# Shaping a helical minibinder against a nucleotidyltransferase

A methionine sits on a strand of the target, its greasy side chain close to a cluster of aspartates. The target is a nucleotidyltransferase family protein from Lentisphaerota, and a 90-residue minibinder meets this mixed surface mainly through its first and third helices.

Target sequence: MMENGIKPAIFKHLEVYGVPFVVIGGHAVNYYGFVRATEDVDIVFLRTPASEKKLFQALQEIHASWISNEVDPDTGYEKEIPVSMGFLESNHLMMLNTDLGYLDIFDFIPGFPEISTEELFDTAENYRGTKIVSLEWLKKIKSASGRSKDLEDLKNLP

Starting binder: KKKKKKKKKKKRKERRKRYLNKMAYYFNFFENIFLKRAKDNPEALEFFLKMRDFLETYEPAEESGDDDFDGFDLSEASKDFNEFMSLFIK

This is the structural model for those sequences.
Amino acid sequence: MMENGIKPAIFKHLEVYGVPFVVIGGHAVNYYGFVRATEDVDIVFLRTPASEKKLFQALQEIHASWISNEVDPDTGYEKEIPVSMGFLESNHLMMLNTDLGYLDIFDFIPGFPEISTEELFDTAENYRGTKIVSLEWLKKIKSASGRSKDLEDLKNLP
Amino acid sequence: KKKKKKKKKKKRKERRKRYLNKMAYYFNFFENIFLKRAKDNPEALEFFLKMRDFLETYEPAEESGDDDFDGFDLSEASKDFNEFMSLFIK
């Protein structure tokens, strides 16, 4: 967790590949002092043709996959498909399984899809080279969700 | 072979459950602003109602954590969500 001085492996991996991202969600909440268990890494990605290529390379290395509607006859469940450039280019929210854990990638601000993601990047805090969403934006995103767990996070944030 | 198939099926079921929980969670982000902006767009409104009906029957994250596979078409839901989001971003 961020508070323990240990950076999630996914953050380091994306940074090595030069992927522009801002941390949101549970890890951002932990950064601001409300420590709770979180299994998922949630990020907002700054999408450009160049960053798409960097993200694709990073995701290939950790065997990122998504769940398709094509059923695997051996299991009876939907097939897990490796991320392709076409998938990456076509999806605004990618919910991925990777060698380094679960990774959710937005190319928009959750709850504020009409506002440029640059707003998050311009206001982000920098913790040990990792961009963390501002407290103000984190509160806005949590408030917009309306989910009781997110409202509880709001009460415990400074 | 039989043992590998059972292990693969269990791992896949776990990932499917997590995927459904995340989908339901993220859809709730848009409920408040979606109704406001979709009332003038019949396709967006139809999509919203379809997803809301699904989410009303889906129970994300249980206390026990012992949830079964439900049969919801996860890939279709993901595609529908991304098509909906294209109405708001670019």

Nothing here is assayed; all structures and all changes in binding are computed. Each variant is built from, and compared with, the best design so far, called the current lead. Mutations are always in the binder.

## 1. R15A, F81M

Arg15 of helix 1 forms a salt bridge with target Glu80 and touches target Asn97, while Phe81 of helix 3 rests on target Leu93. Upon mutation, the complex is predicted to form about as readily, so the starting design remains the lead.

Ala15 only grazes target Ile67, and Met81 finds no lasting partner. Both original side chains appear dispensable at this stage.

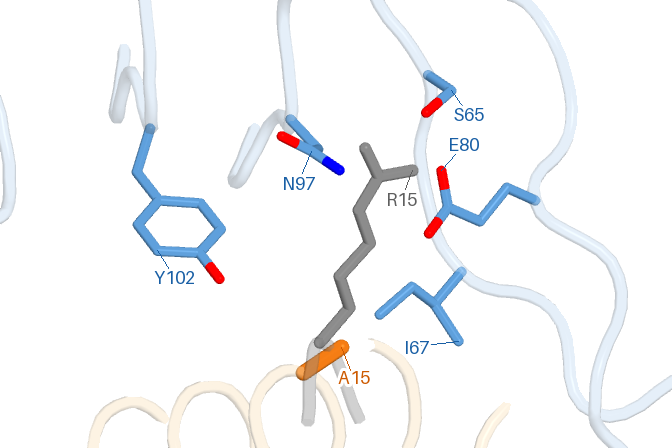
R15A near target Ile67, Glu80 and Asn97, with the old side chain gray, the new one orange and target residues blue. In every panel, a dashed line is a polar contact in that particular model; a bond that most other predictions lack is treated as absent in the text.

## 2. K22L, S78E

Lys22, in helix 1, pairs with target Asp40, Asp42 and Asp104 and lies against target Met95. Ser78, in helix 3, skims target Asn91. Once these mutations are adopted, the binder is predicted to bind more loosely, and they are discarded.

No reliable binding arrangement emerges. Leucine probably leaves the aspartates without a countercharge, although Glu78 may share the blame.

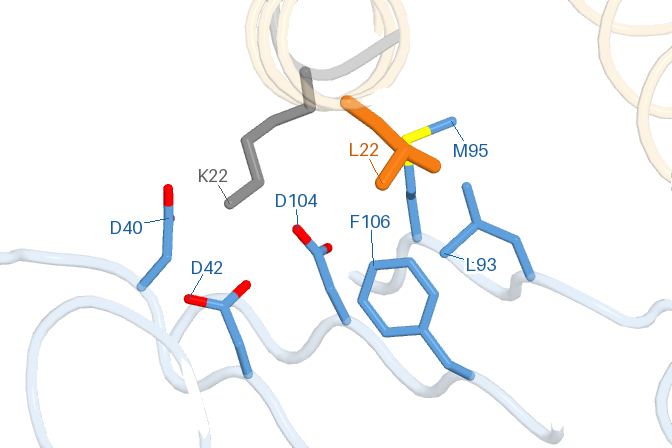
K22L, laid onto the earlier design's pose, among target Asp40, Asp42, Met95 and Asp104.

## 3. R15V, R18I, F29N, L74I

Binder Arg15 and Arg18 pair with target Glu80 and Asp40, respectively. Phe29 covers target Pro110, Ile141 and Ser145, and Leu74 brushes target Ile67 and Glu78. With these mutations, predicted affinity falls, and the lead stands.

The binder's placement becomes uncertain. Removing positive charges while putting a polar amide on a largely nonpolar patch could explain this, but the effects cannot be separated.

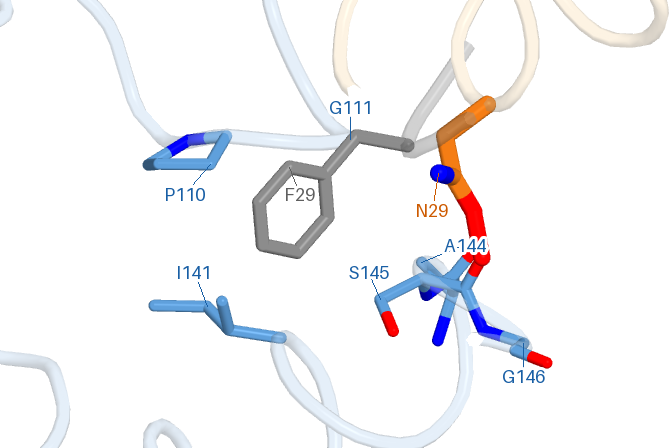
F29N beside target Pro110, Ile141, Ala144 and Ser145.

## 4. F29L, D73N, S75D, S78N

Binder Phe29 occupies the patch around target Pro110. Around the start of helix 3, Asp73 grazes target Asn69, Ser75 hydrogen-bonds to that residue's backbone, and Ser78 just reaches target Asn91. Introducing these mutations is predicted to raise binding, and the variant becomes the current lead.

Leu29 contacts target Pro110, Ala144 and Ser145. Asn73 settles against target Asn69, Asp75 keeps the backbone bond, and the longer Asn78 hydrogen-bonds to target Asn91. Better polar pairing and a better-fitting hydrophobe may both contribute.

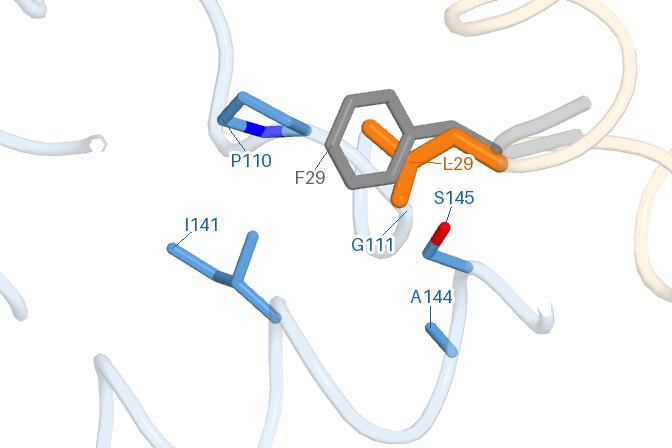
F29L beside target Pro110, Ile141, Ala144 and Ser145.

## 5. R16H, Y19V, F88L, I89Y

In helix 1, Arg16 pairs with target Glu78, and Tyr19 lies on target Ile67 and Met95. At the end of helix 3, Phe88 touches target Pro113, and Ile89 meets target His92 and Phe108. Swapped into the current lead, these mutations severely impair predicted binding and are dropped.

The complex cannot be modelled with confidence. Histidine probably forfeits the salt bridge, and tyrosine may crowd position 89, but neither is tested alone.

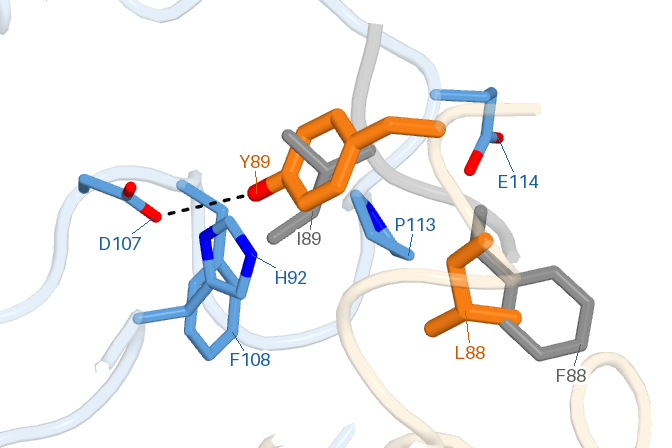
I89Y and F88L near target His92, Phe108 and Pro113.

## 6. L29F, D75S

This variant restores two starting residues. Binder Leu29 touches target Pro110, Ala144 and Ser145, while Asp75 contacts target Ser68 and Asn69. Against the current lead, predicted binding is worse, so Leu29 and Asp75 stay.

Phe29 spreads onto target Gly111 and Ile141, but Ser75 lacks the backbone bond to target Asn69, and binder Arg12 loses its salt bridge to target Glu78. At least one of the replaced residues evidently helps, and wider contact need not mean better fit.

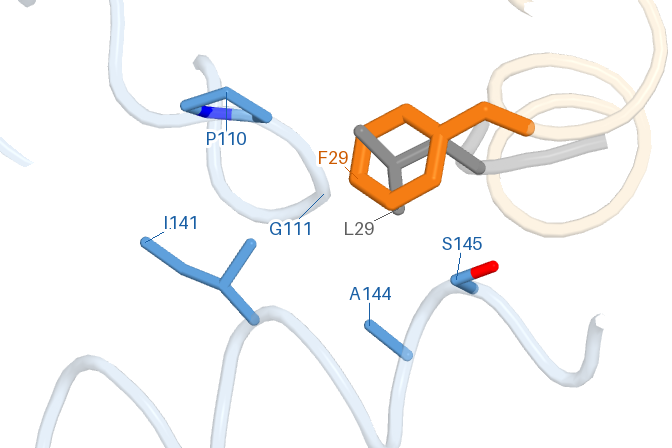
L29F against target Pro110, Gly111, Ile141, Ala144 and Ser145.

## 7. K8I, Y26I

Both positions lie in helix 1. Lys8 touches target Tyr77, while Tyr26 covers target Leu93, Met95 and Phe106 and hydrogen-bonds to target Asp104. Upon mutation, the complex is predicted to form more readily, giving a new lead.

Ile8 meets target Gly76, and Ile26 retains only target Phe106. Lost contacts do not explain a gain; perhaps the smaller residue at 26 lets the helix seat more comfortably, though K8I could be responsible.

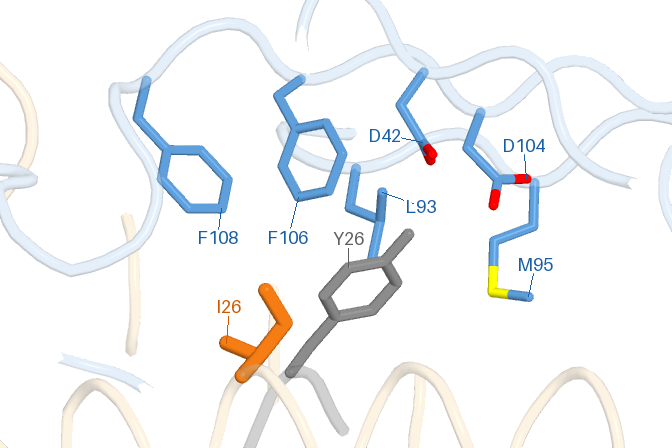
Y26I near target Leu93, Met95, Asp104 and Phe106.

## 8. Y25L, R37D, E62I, N73D

Binder Tyr25 lies against target Arg147, Arg37 pairs with target Glu114, and Asn73 touches target Asn69. Glu62, in helix 2, has no stable partner. Once this variant is adopted, the binder is expected to bind much as before, so the lead is unchanged.

Leu25 and Asp73 keep their predecessors' contacts, while Asp37 and Ile62 make none that persist. The salt bridge at 37 seems expendable, perhaps because water competes for charges at the rim.

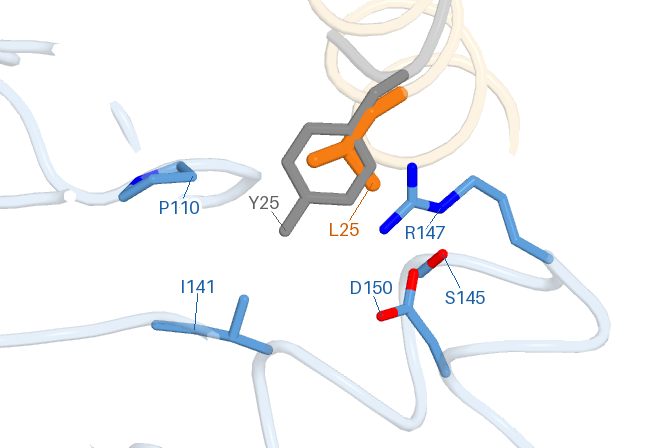
Y25L near target Ser145, Arg147 and Asp150.

## 9. K22R, I26F, I89E

Binder Lys22 pairs with target Asp42 and Asp104, Ile26 touches target Phe106, and Ile89 rests on target His92 and Phe108. With these mutations, predicted affinity falls steeply, and none is kept.

Arg22 holds target Asp104 but trades Asp42 for Asp40. Phe26 adds target Leu93, and Glu89 hydrogen-bonds to target His92 but leaves Phe108. Placing a carboxylate at a hydrophobic contact is a plausible cost, as is extra bulk at 22 and 26.

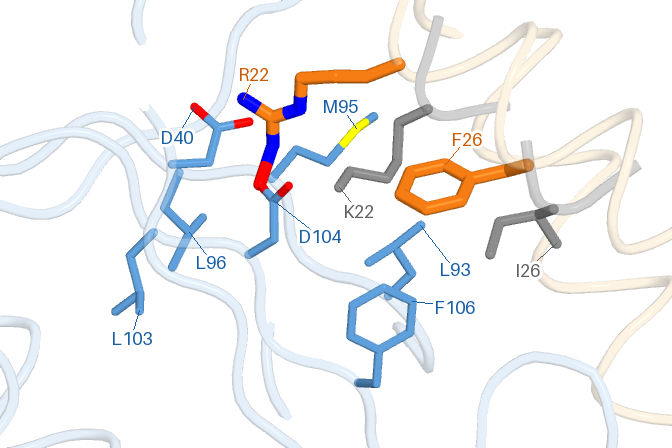
K22R and I26F near target Asp40, Leu93, Met95, Asp104 and Phe106.

## 10. Y19I, I33L, F72I

Binder Tyr19 now touches only target Met95. Ile33 of helix 1 grazes target Pro113, and the loop residue Phe72 grazes target Asn69. Introducing these mutations is predicted to raise binding, and all three are carried forward.

Ile19 spans target Ile67 and Met95, and binder Met23 regains target Met95. Leu33 and Ile72 remain marginal. A compact hydrophobe fitted between nonpolar neighbours is the likeliest explanation, though Y19I is not isolated.

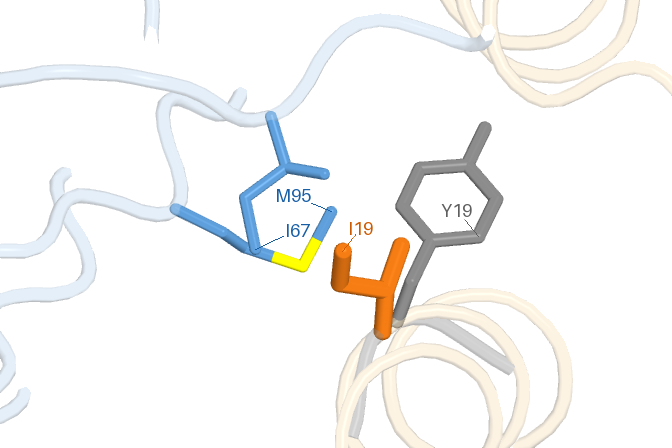
Y19I beside target Ile67 and Met95.

## 11. R18Q, K22E, F30L, D67Y

Binder Arg18 pairs with target Asp40, and Lys22 with target Asp42 and Asp104. Phe30 covers target Phe108, Gly111 and Pro113, while the loop residue Asp67 has no regular partner. Swapped into the current lead, the mutations impair predicted binding and are rejected.

Gln18 keeps a hydrogen bond to target Asp40, but Glu22 leaves the aspartates for target Arg147. Leu30 loses target Phe108, and Tyr67 stays unengaged. The new salt bridge probably cannot repay a charge reversal beside an acidic cluster.

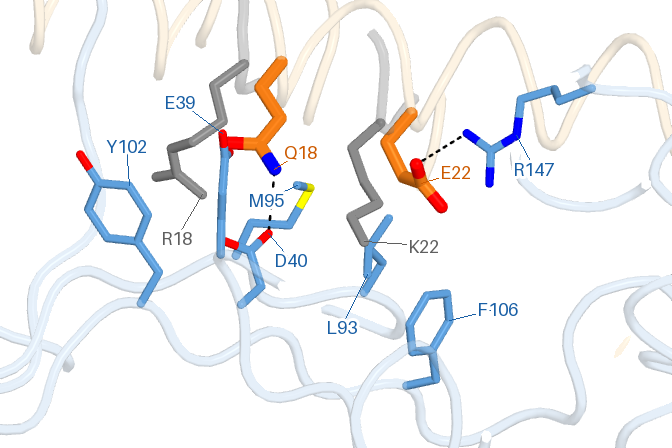
K22E and R18Q near target Asp40, Met95, Tyr102 and Arg147.

## 12. I26Q, I72Q, D75F, F88Y

Binder Ile26 lies on target Phe106 and Phe108, Ile72 brushes target Asn69, Asp75 bonds to that residue's backbone, and Phe88 touches target Pro113 and Glu114. Against the current lead, predicted binding is far worse, and the variant is set aside.

No dependable pose is found. Glutamine brings a polar group to aromatic rings, while phenylalanine cannot supply a side-chain hydrogen bond at 75; either mismatch might be costly.

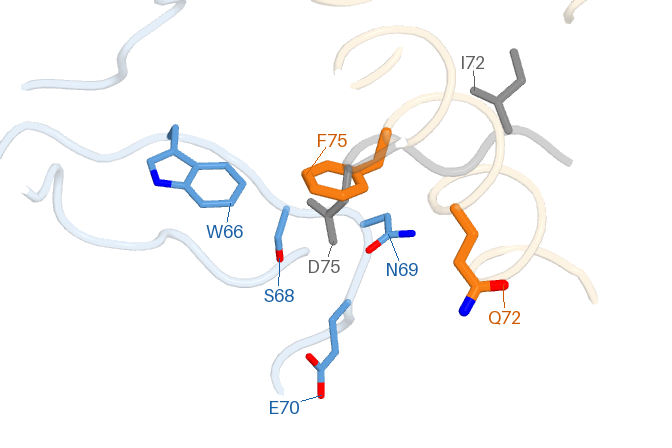
D75F and I72Q near target Trp66, Ser68, Asn69 and Glu70.

## 13. K11E, N32K, N82Q

In helix 1, Lys11 lies against target Tyr77, and Asn32 bonds to the backbone of target Ala144. In helix 3, Asn82 hydrogen-bonds to target Asn91 and the His92 backbone. Upon mutation, the complex is predicted to form less readily, so the lead stands.

Gln82 keeps those bonds and also reaches the backbone of target Leu93. Glu11 and Lys32 both disengage, which points tentatively to helix 1.

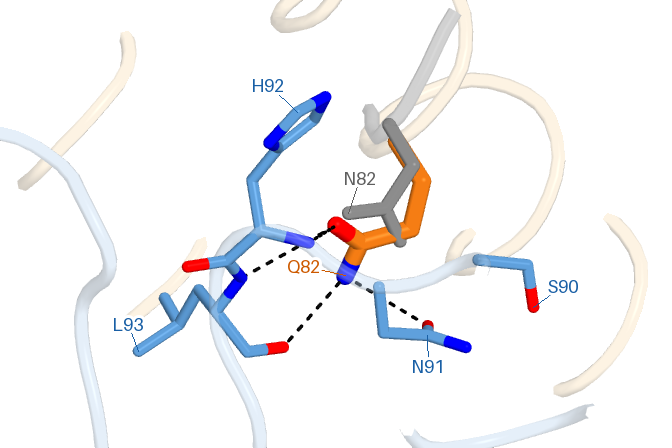
N82Q beside target Asn91, His92 and Leu93.

## 14. R15I, N28Y, I89L

Binder Arg15 now touches target Ile67 and Tyr77, bonds to the Glu78 backbone and pairs with Glu80. Binder Asn28 has no lasting contact, and Ile89 meets target His92 and Phe108. Once this variant is adopted, the binder is predicted to bind far more loosely, and it is discarded.

Ile15 retains only target Ile67, and binder residues 8, 11 and 12 lose contacts too. Tyr28 gains target Arg147, and Leu89 adds target Pro113. Since alanine at 15 is tolerated earlier, arginine may have grown more important as the interface changed, or the other mutations may be at fault.

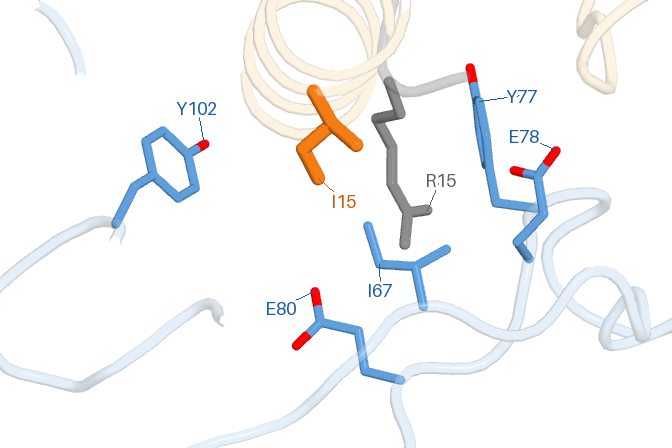
R15I near target Ile67, Tyr77, Glu78 and Glu80.

## 15. R15I, R18Y, K22F, Y25Q

Binder Arg15, Arg18 and Lys22 pair with target Glu80, Asp40 and the Asp42–Asp104 pair, respectively. Tyr25 hydrogen-bonds to target Asp150. With these mutations, predicted affinity plunges, and the lead is retained.

The binder has no convincing placement, probably because a whole stripe of positive charge facing the target's carboxylates has been removed.

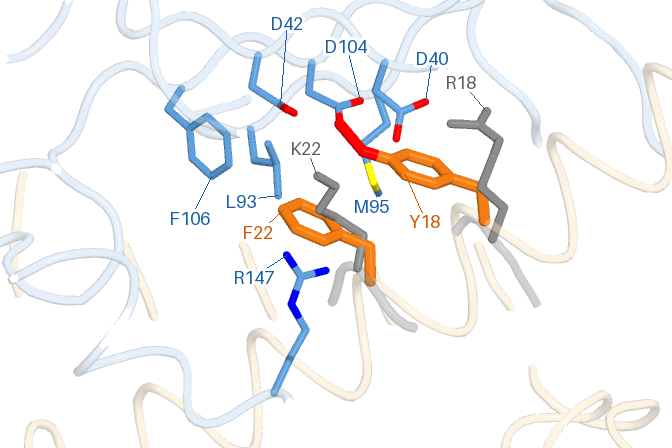
K22F and R18Y near target Asp40, Asp42, Met95 and Asp104.

## 16. K11E, N82Q

Binder Lys11 touches target Tyr77, and Asn82 bonds to target Asn91 and His92; this time binder Asn32 is left alone. Introducing the pair is predicted to lower binding, and it is not kept.

Gln82 again reaches target Leu93, while Glu11 disengages and binder Arg15 loses its backbone bond to target Glu78. N32K is therefore not needed for a loss. Glu11 may be repelled by the acidic region around target Tyr77.

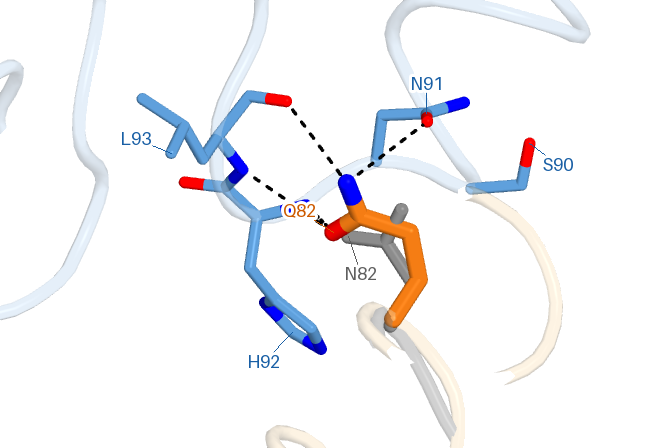
N82Q near target Ser90, Asn91, His92 and Leu93.

## 17. R52S, E62K, N82Q, L87F

Binder Arg52 and Glu62 in helix 2 and Leu87 in helix 3 make no sustained target contact, whereas Asn82 bonds to target Asn91 and His92. Swapped into the current lead, these mutations boost predicted binding and are retained.

Only Gln82 engages the target, its extra methylene apparently extending its reach to the Leu93 backbone. This casts K11E as the likelier liability in variants 13 and 16, though the other mutations here may help indirectly.

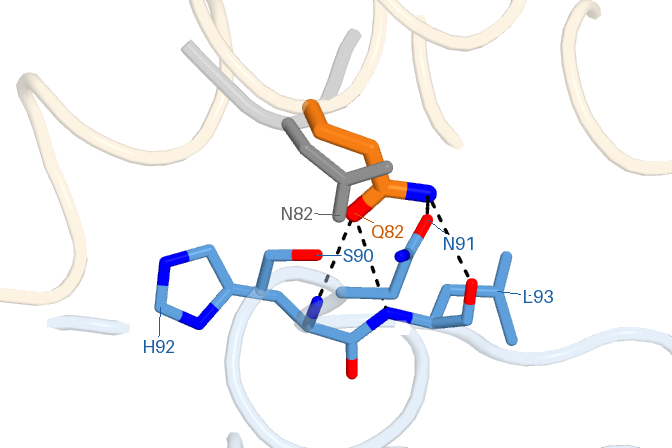
N82Q alongside target Asn91, His92 and Leu93.

## The resulting design

Variant 17 is the best overall, with a confidently modelled interface and far better predicted binding than the start.

Final binder: KKKKKKKIKKKRKERRKRILNKMAYIFNLFENLFLKRAKDNPEALEFFLKMSDFLETYEPAKESGDDDFDGINLDEANKDFQEFMSFFIK

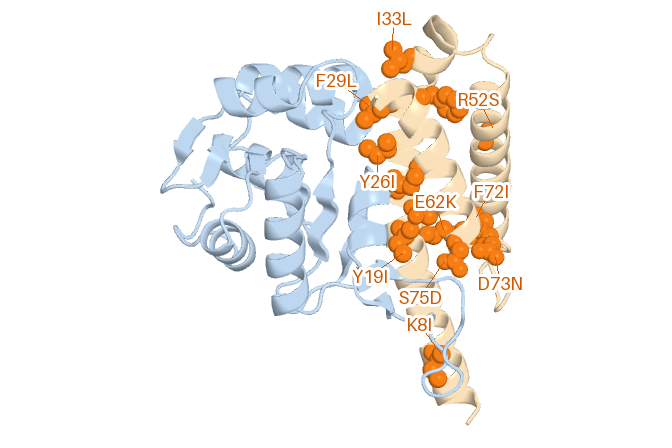
The final complex, with the target pale blue, the binder pale orange and side chains that differ from the start as orange spheres.

## What this target wants

The predictions favor positive charge along helix 1: Lys22 and Arg18 at the target's Asp40–Asp42–Asp104 cluster, Arg12, Arg15 and Arg16 facing target Glu78 and Glu80, and Lys11 on target Tyr77.

They also favor compact aliphatic residues, with Ile19 on target Ile67 and Met95, Ile26 on target Phe106 and Phe108, and Leu29 near target Pro110. Binder Phe30, Phe88 and Ile89 cover the surface around target Phe108 and Pro113. Helix 3 adds polar pairing, through Asp75 at target Asn69, Asn78 at target Asn91, and Gln82 along the neighbouring backbone.

Most of these preferences are inferred from grouped mutations. With that caution, the predictions argue against replacing Lys22, placing acids at 11 or 89, putting polar groups at 26 or 29, and restoring aromatic bulk at 19, 26 or 29.